# Nanobody designs against a DUF4224 domain-containing protein

Target, a DUF4224 domain-containing protein from Acidobacteriota: MPSELTEKKWAVLSERGCEARNLTHEDARYLVHKLGGEGRHGLCIVRNEVAERLTGPVVPADAPSVAAR

Starting nanobody, numbered sequentially along the chain: QVQLQESGGGLVQTGGSLRLSCKASGRTSSILFMAWSRQAPGKQREFVASILLGGSTTYYSGSVKGRFTVSRDNAKETVYLQMNDLKPEDSAVYYCAASTDSYGYDDLEKYDYWGRGTQVTVSS

Folding the sequences together gives this model.
């Protein structure tokens, strides 16, 4: 039976935020193993929508600052 | 460090096919992700396709999905872009990119290493 684990529904988070998203679960596990072996901490696999809630939107470095207020 | 060299560009008729290659050299074992982007004159650089180099997950822009296929060799030194059913709007310089630190599958700012590009021209 196909399962959600074979669909591109998974993201890898670390202490730095979202490392990658839209992965199969197998590839998410590969990435956790590789990053952990390179010393990355706080690694976990979550659903894409969880990663979106936790990491928030990215503001480009050269965008006008709203807080220029 | 990582160096990237694209090849395989050229002139092709509408409906035709081309296969691009990107060879990585240097510290290639540090590469996590590789991608293809393209830029036509007067337009912004556009994400085309990407692959998790140590896995099988691939990503495509909507404009190329179903027509283009990204793949890699077993040694993970070369990434390919098979382009089928080419259209005049696919004409651009195609760039290969690699990331060694993080990944945003269609976020070109996440890619740290870039090739010089290869021209693809699709005639009517």
């Amino acid at each position: 039976m196909p399962s959600e684990l074979t669909e591109k529904k998974w993201a890898v988070l670390s202490e730095r935020g979202c490392e990658a998203r839209n992965l199969t679960h197998e590839d998410a596990r590969y990435l956790v193993h590789k990053l952990g072996g390179e010393g990355r901490h706080g690694l976990c696999i979550v659903r894409n929508e969880v990663a979106e809630r936790l990491t928030g939107p990215v503001v480009p470095a050269d965008a006008p600052s709203v807080a220029a207020r | 460090q990582v160096q990237l060299q694209e090849s395989g560009g050229g002139l092709v008729q509408t409906g035709g096919s081309l296969r691009l290659s990107c060879k990585a050299s240097g510290r290639t074992s540090s590469i996590l992700f590789m991608a293809w982007s393209r830029q036509a004159p007067g337009k912004q650089r556009e994400f085309v396709a990407s692959i998790l180099l140590g896995g099988s997950t691939t990503y495509y822009s909507g404009s190329v999905k179903g027509r283009f296929t990204v793949s890699r060799d077993n040694a993970k030194e070369t990434v390919y872009l098979q382009m089928n059913d080419l259209k005049p709007e696919d004409s651009a310089v195609y760039y290969c990119a690699a990331s060694t630190d993080s990944y945003g599958y269609d976020d070109l700012e996440k890619y740290d290493y870039w090739g010089r590009g290869t021209q693809v021209t699709v005639s009517s």

All structures and binding changes here are computed predictions, not measurements.

## 1. L32Y

The binder's L32, in CDR1, rests against the target's helical K34. Set against the starting design, L32Y is predicted to bind better and becomes the reference. Y32 packs against target L31, K34, L35 and E38 and hydrogen-bonds to E38, while binder Y59 and Y105 give up hydrogen bonds to target N22. The ring probably covers more of the helix, with its hydroxyl reaching an acid that leucine cannot bond to.

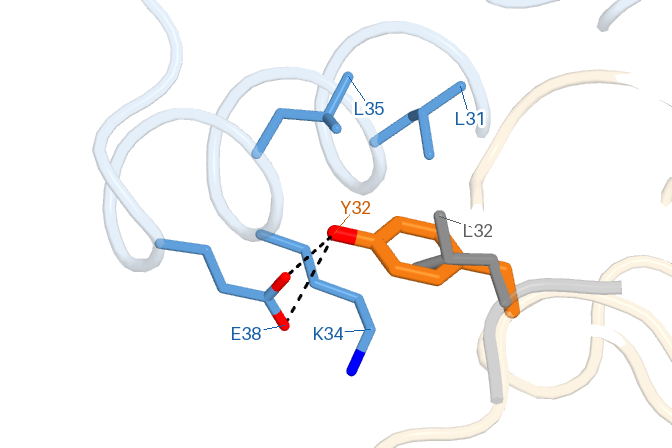
L32Y beside target L31, K34, L35 and E38, with the old side chain gray, the new one orange and target residues blue. Here and below, any dashes link polar atoms that lie close in one sampled model; some don't hold up in repeat predictions, and the text doesn't count them.

## 2. Y59D

In CDR2, Y59 hydrogen-bonds to the backbone of target R21 and lies against N22. The modelled Y59D variant binds less tightly than the reference. D59 makes no lasting contact, probably because aspartate is too short to reach this target loop.

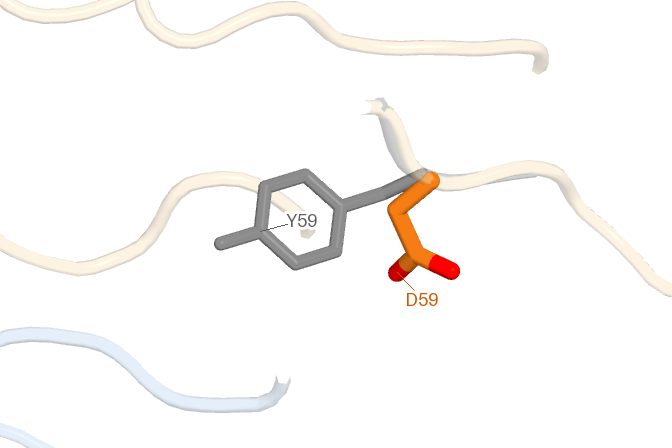
Y59D, with the old binder laid onto the new pose.

## 3. F33Q+Y105V

Binder F33 only grazes target A20, while Y105, in CDR3, packs against A20 and R21 and hydrogen-bonds to R21. Should F33Q+Y105V be adopted, the target is expected to be held far more weakly. No reliable pose emerges. Losing two aromatic rings may leave the target loop poorly covered, but their effects cannot be separated.

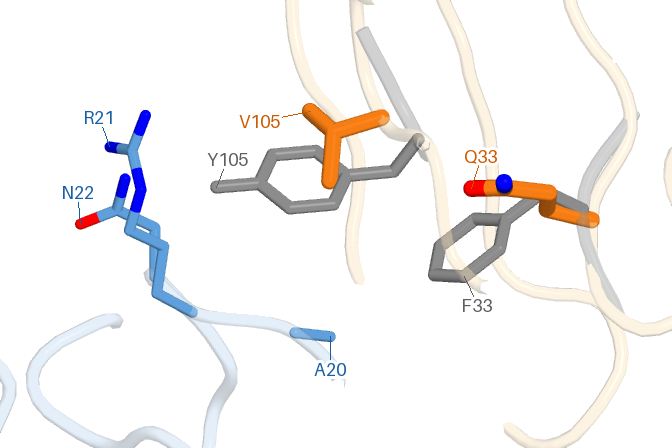
F33Q+Y105V laid onto the earlier pose, near target A20, R21 and N22.

## 4. S30Q+Y32V

Binder S30 brushes target K34, and Y32 spans the helix from L31 to E38. Where S30Q+Y32V is made, predicted affinity slips. Q30 has no persistent contact, and V32 only skims target L31 and K34. The lost tyrosine packing and hydrogen bond are the likelier cause, although S30Q may contribute.

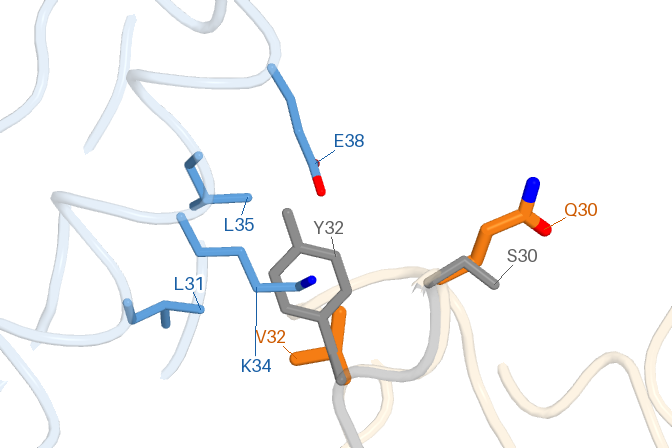
S30Q+Y32V with target L31, K34, L35 and E38.

## 5. L52V

The binder's L52, in CDR2, sits against D27 and Y30 on the target helix. L52V is predicted to bind much more loosely than the reference, and the complex cannot be placed with confidence. Valine is also hydrophobic, but it is shorter and branches nearer the backbone, so it may fail to fill the same space.

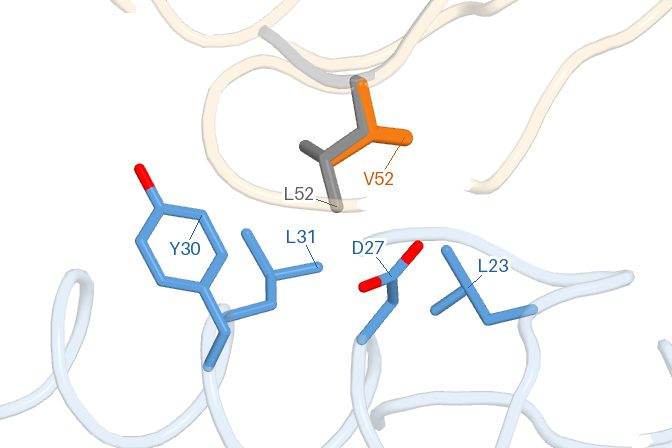
L52V laid onto the earlier pose, near target L23, D27, Y30 and L31.

## 6. I31P

Binder I31 makes only a glancing contact with target K34. The computed outcome of I31P is negative for binding, with no dependable pose. So light a contact explains little. Proline restricts the backbone and may distort CDR1 right beside Y32.

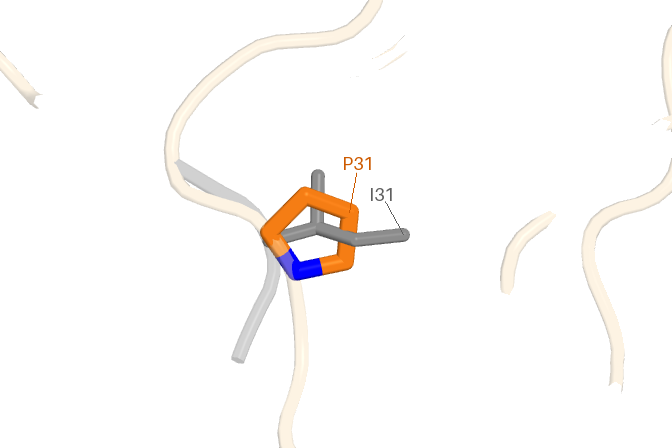
I31P laid onto the earlier pose.

## 7. S29N

Binder S29 hydrogen-bonds to target K34 through its backbone. Compared with the reference, S29N is indistinguishable in predicted binding, so S29 stays. N29 makes the same bond, as might be expected of a contact that does not use the side chain.

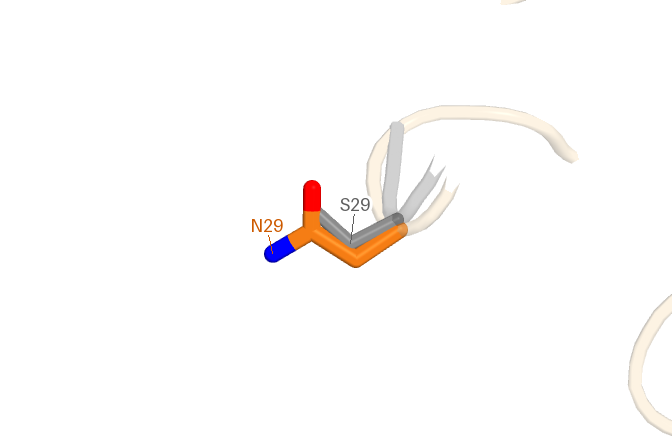
Close-up of S29N.

## 8. Y59I

Binder Y59 still bonds to the backbone of target R21 and leans on N22. Taken alone, Y59I is predicted to bind less tightly, and its pose is uncertain. With both an acid and an aliphatic residue falling short, the position appears to need tyrosine's reach and hydroxyl together.

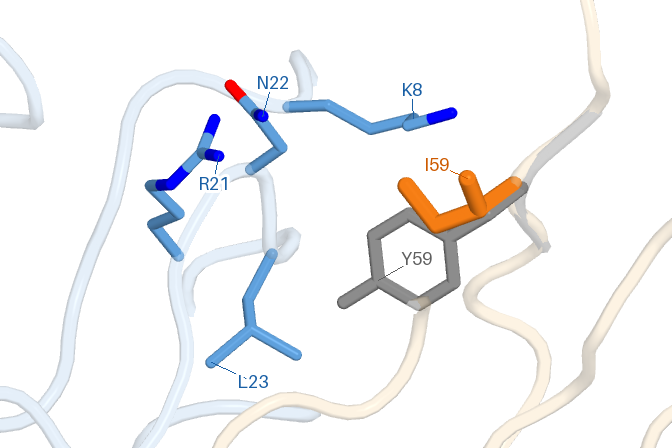
Y59I laid onto the earlier pose, near target K8, R21, N22 and L23.

## 9. D101Y

In CDR3, D101 forms a salt bridge with target R16 but also lies near the like-charged E19. With D101Y, the modelled hold on the target weakens. Y101 finds no stable partner, and binder Y105 loses its contacts with target A20 and R21. The salt bridge seems worth more than relief from the nearby acid.

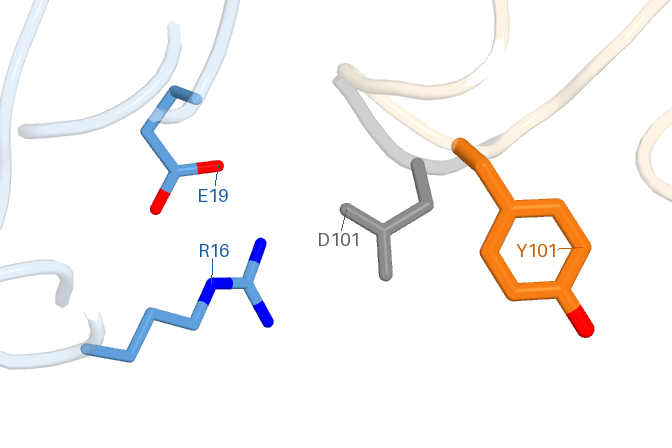
D101Y with target R16 and E19.

## 10. S102N

Binder S102 hydrogen-bonds to target E19 and tucks against L31 and L35. Where S102N is made, predicted affinity falls sharply and no convincing pose remains. Asparagine can also donate hydrogen bonds, so the likely problem is its bulk in a tight spot between the target's loop and helix.

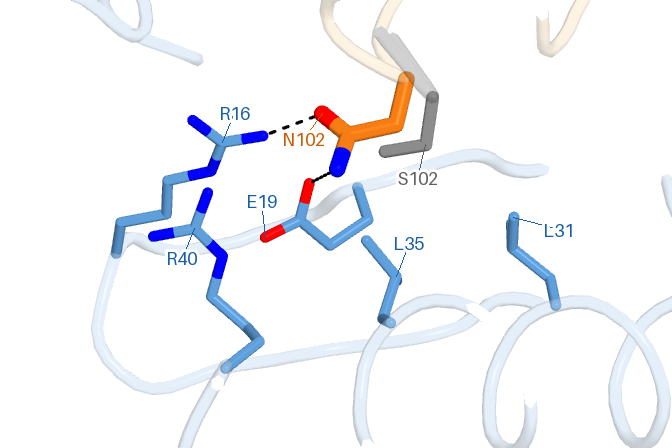
S102N with target R16, E19, L31, L35 and R40.

## 11. Y103R

The binder's Y103 lies against target R16 and E19. Y103R comes out tighter in the prediction and becomes the reference. R103 keeps both packing contacts and adds a backbone-to-backbone hydrogen bond with E19, despite bringing a positive charge near R16. Its long, flexible side chain may let the backbones pair, and the acidic E19 may offset the repulsion.

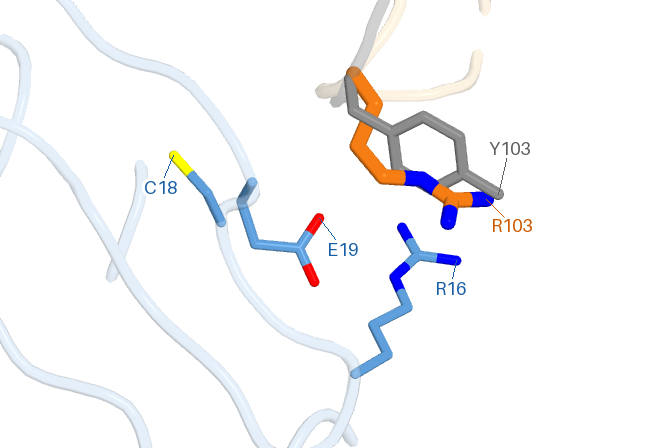
Y103R with target R16, C18 and E19.

## 12. Y32I+G55L

Binder Y32 covers target L31, K34, L35 and E38, while G55, in CDR2, is just within reach of D27. The computed outcome of Y32I+G55L is strongly negative for binding, without a trustworthy pose. Isoleucine cannot bond to E38, and leucine may crowd or strain the loop where glycine sat. Either or both could be responsible.

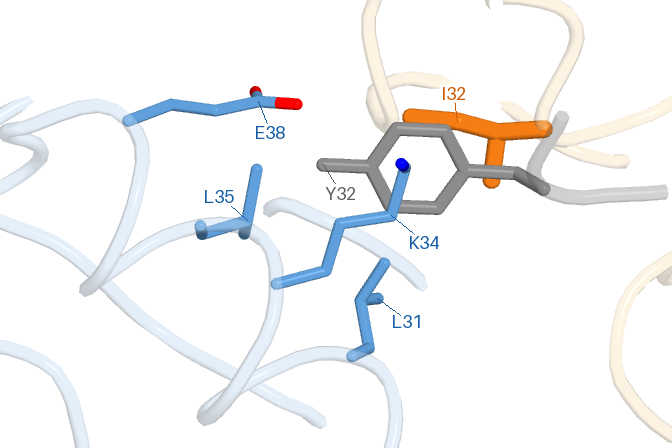
Y32I with target L31, K34, L35 and E38.

## 13. S56Y+D101K

Binder S56 bonds to target D27 through its backbone, and D101 pairs with R16. Against the reference, S56Y+D101K shows inferior predicted binding. The pose shifts, with Y56 keeping the backbone bond and K101 making no consistent contact. New hydrogen bonds from binder S102 to target R16 and from R103 to the C18 backbone do not compensate. Reversing the charge opposite R16 is a plausible cause, though it is not isolated.

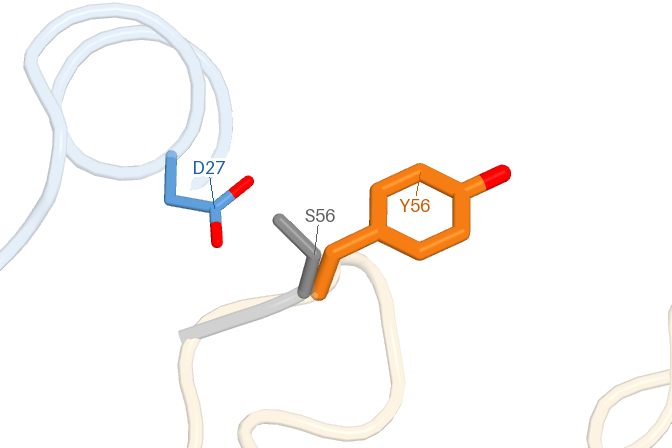
S56Y with target D27.

## 14. F33Y

In the current reference, binder F33 has no regular contact with the target. F33Y alone is expected to bind more tightly and becomes the reference. Y33 merely brushes target A20 and L31. Binder D101 is no longer close to target E19, which may ease repulsion, but S102 and Y105 each lose some packing. The contacts do not clearly explain the gain.

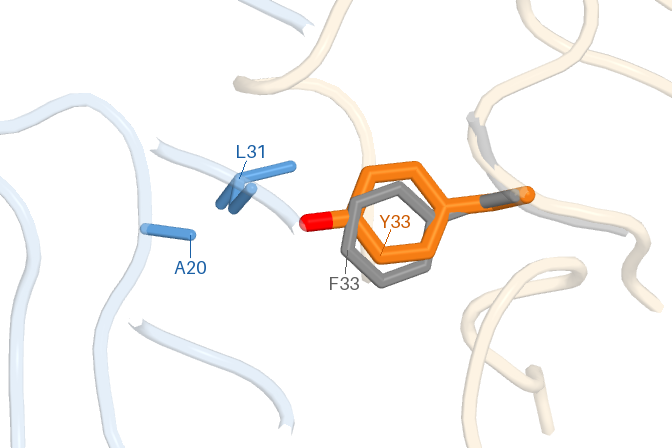
F33Y with target A20 and L31.

## 15. S56T

Binder S56 holds target D27 by a backbone hydrogen bond. Should S56T be adopted, the target is predicted to be held about equally tightly, so the reference stands. T56 preserves the bond, and binder L52 picks up packing against target L31. As at position 29, the backbone seems to do the work.

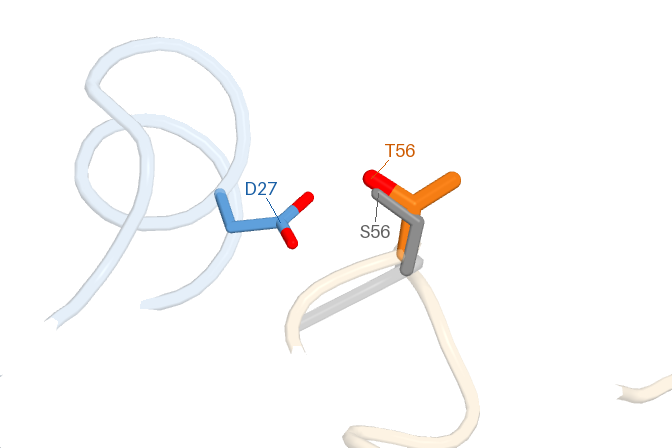
S56T with target D27.

## 16. S30P+I31L

Binder S30 and I31 both sit at the fringe of target K34. Where S30P+I31L is made, predicted affinity climbs, and the pair is carried forward. Both new residues still only graze K34, but binder L53 gains a backbone hydrogen bond to target Y30, and Y105 packs against R21 again. A subtly reshaped CDR1 may seat the other loops better, though neither change can be credited alone.

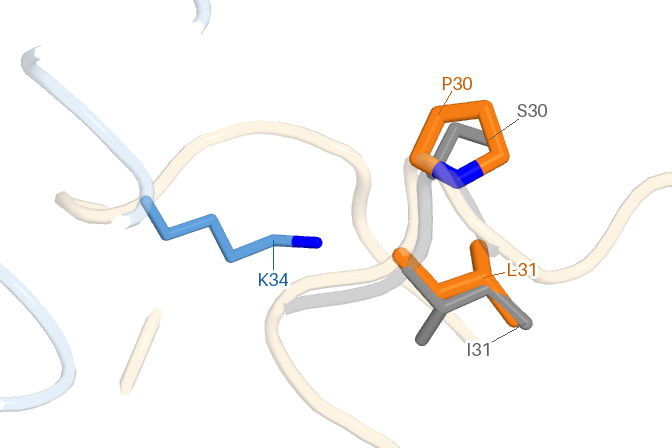
S30P+I31L near target K34, with the old binder laid onto the new pose.

## 17. L53D+Y105E

Binder L53 bonds through its backbone to target Y30, and Y105 rests on A20 and R21. L53D+Y105E is modelled as far looser than the reference. The pose moves, neither acid keeps a contact, and binder S29 loses its bond to target K34. Glutamate might seem a partner for R21, but no salt bridge appears. Trading two largely nonpolar side chains for charges probably costs packing, in unknown shares.

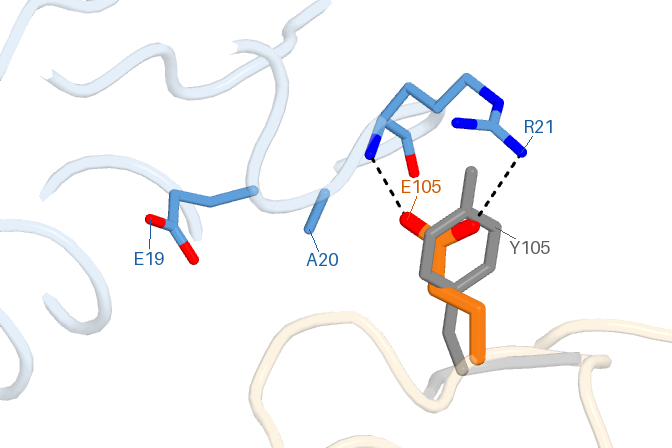
Y105E with target E19, A20 and R21.

## 18. T58Q+R103E

Binder T58 makes a backbone hydrogen bond to target K8, while R103 packs against R16 and E19 and pairs with the E19 backbone. The computed effect of T58Q+R103E on binding is a large loss, and no credible pose results. An acid at 103 could attract R16, but it may be repelled by target E19 and binder D101. T58Q may share the blame.

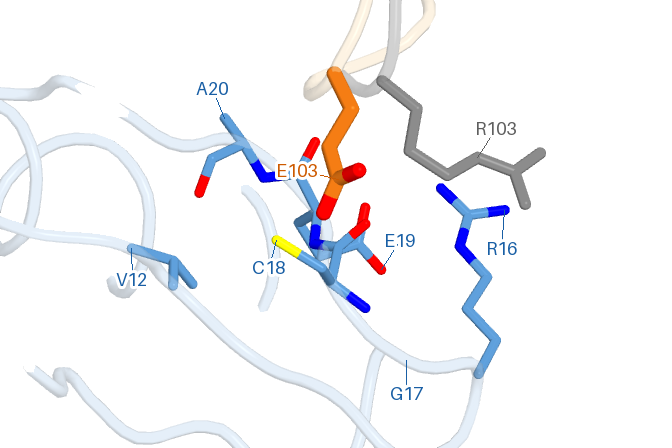
R103E laid onto the earlier pose, near target V12, R16, G17, C18, E19 and A20.

## The best design and what the target wants

Design 16 is the best overall, carrying S30P+I31L+L32Y+F33Y+Y103R. It has a confidently modelled interface and is predicted to bind far better than the start.

Final sequence: QVQLQESGGGLVQTGGSLRLSCKASGRTSPLYYMAWSRQAPGKQREFVASILLGGSTTYYSGSVKGRFTVSRDNAKETVYLQMNDLKPEDSAVYYCAASTDSRGYDDLEKYDYWGRGTQVTVSS

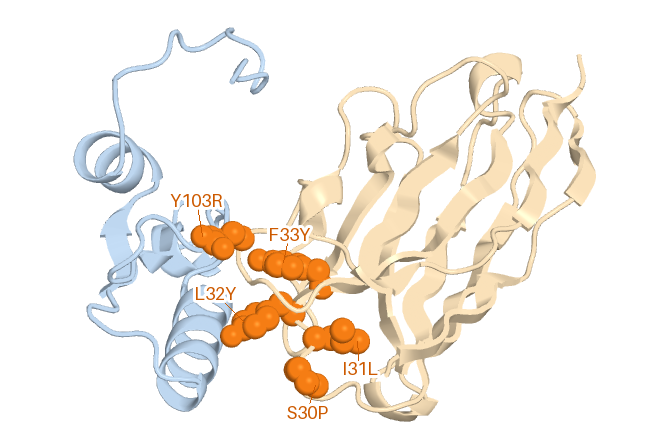
The final complex, with the target pale blue, the binder pale orange and side chains that differ from the start as orange spheres.

Along the target helix, the predictions favor tyrosine at binder position 32, covering L31, K34 and L35 and bonding to E38, and leucine at 52 against D27 and Y30. Binder T57 also packs and hydrogen-bonds at D27, but is never varied. Positions 29, 53, 56 and 58 contribute backbone bonds, and 29 and 56 tolerate similar polar residues. Y33 and the P30/L31 pair are favored despite little direct contact.

Along the target loop, the predictions favor an acid at binder position 101 for R16, a small serine at 102 for E19, arginine at 103, and tyrosine at 59 reaching the R21 backbone. Y105 covers A20 and R21 and seems worth keeping, although it is only replaced in paired changes.

The predictions argue against shortening 52 or 59, enlarging 102, removing the charge at 101 and placing proline at 31. Less certainly, they disfavor aliphatic residues at 32 and acids at 53, 103 or 105, even where a target arginine lies nearby.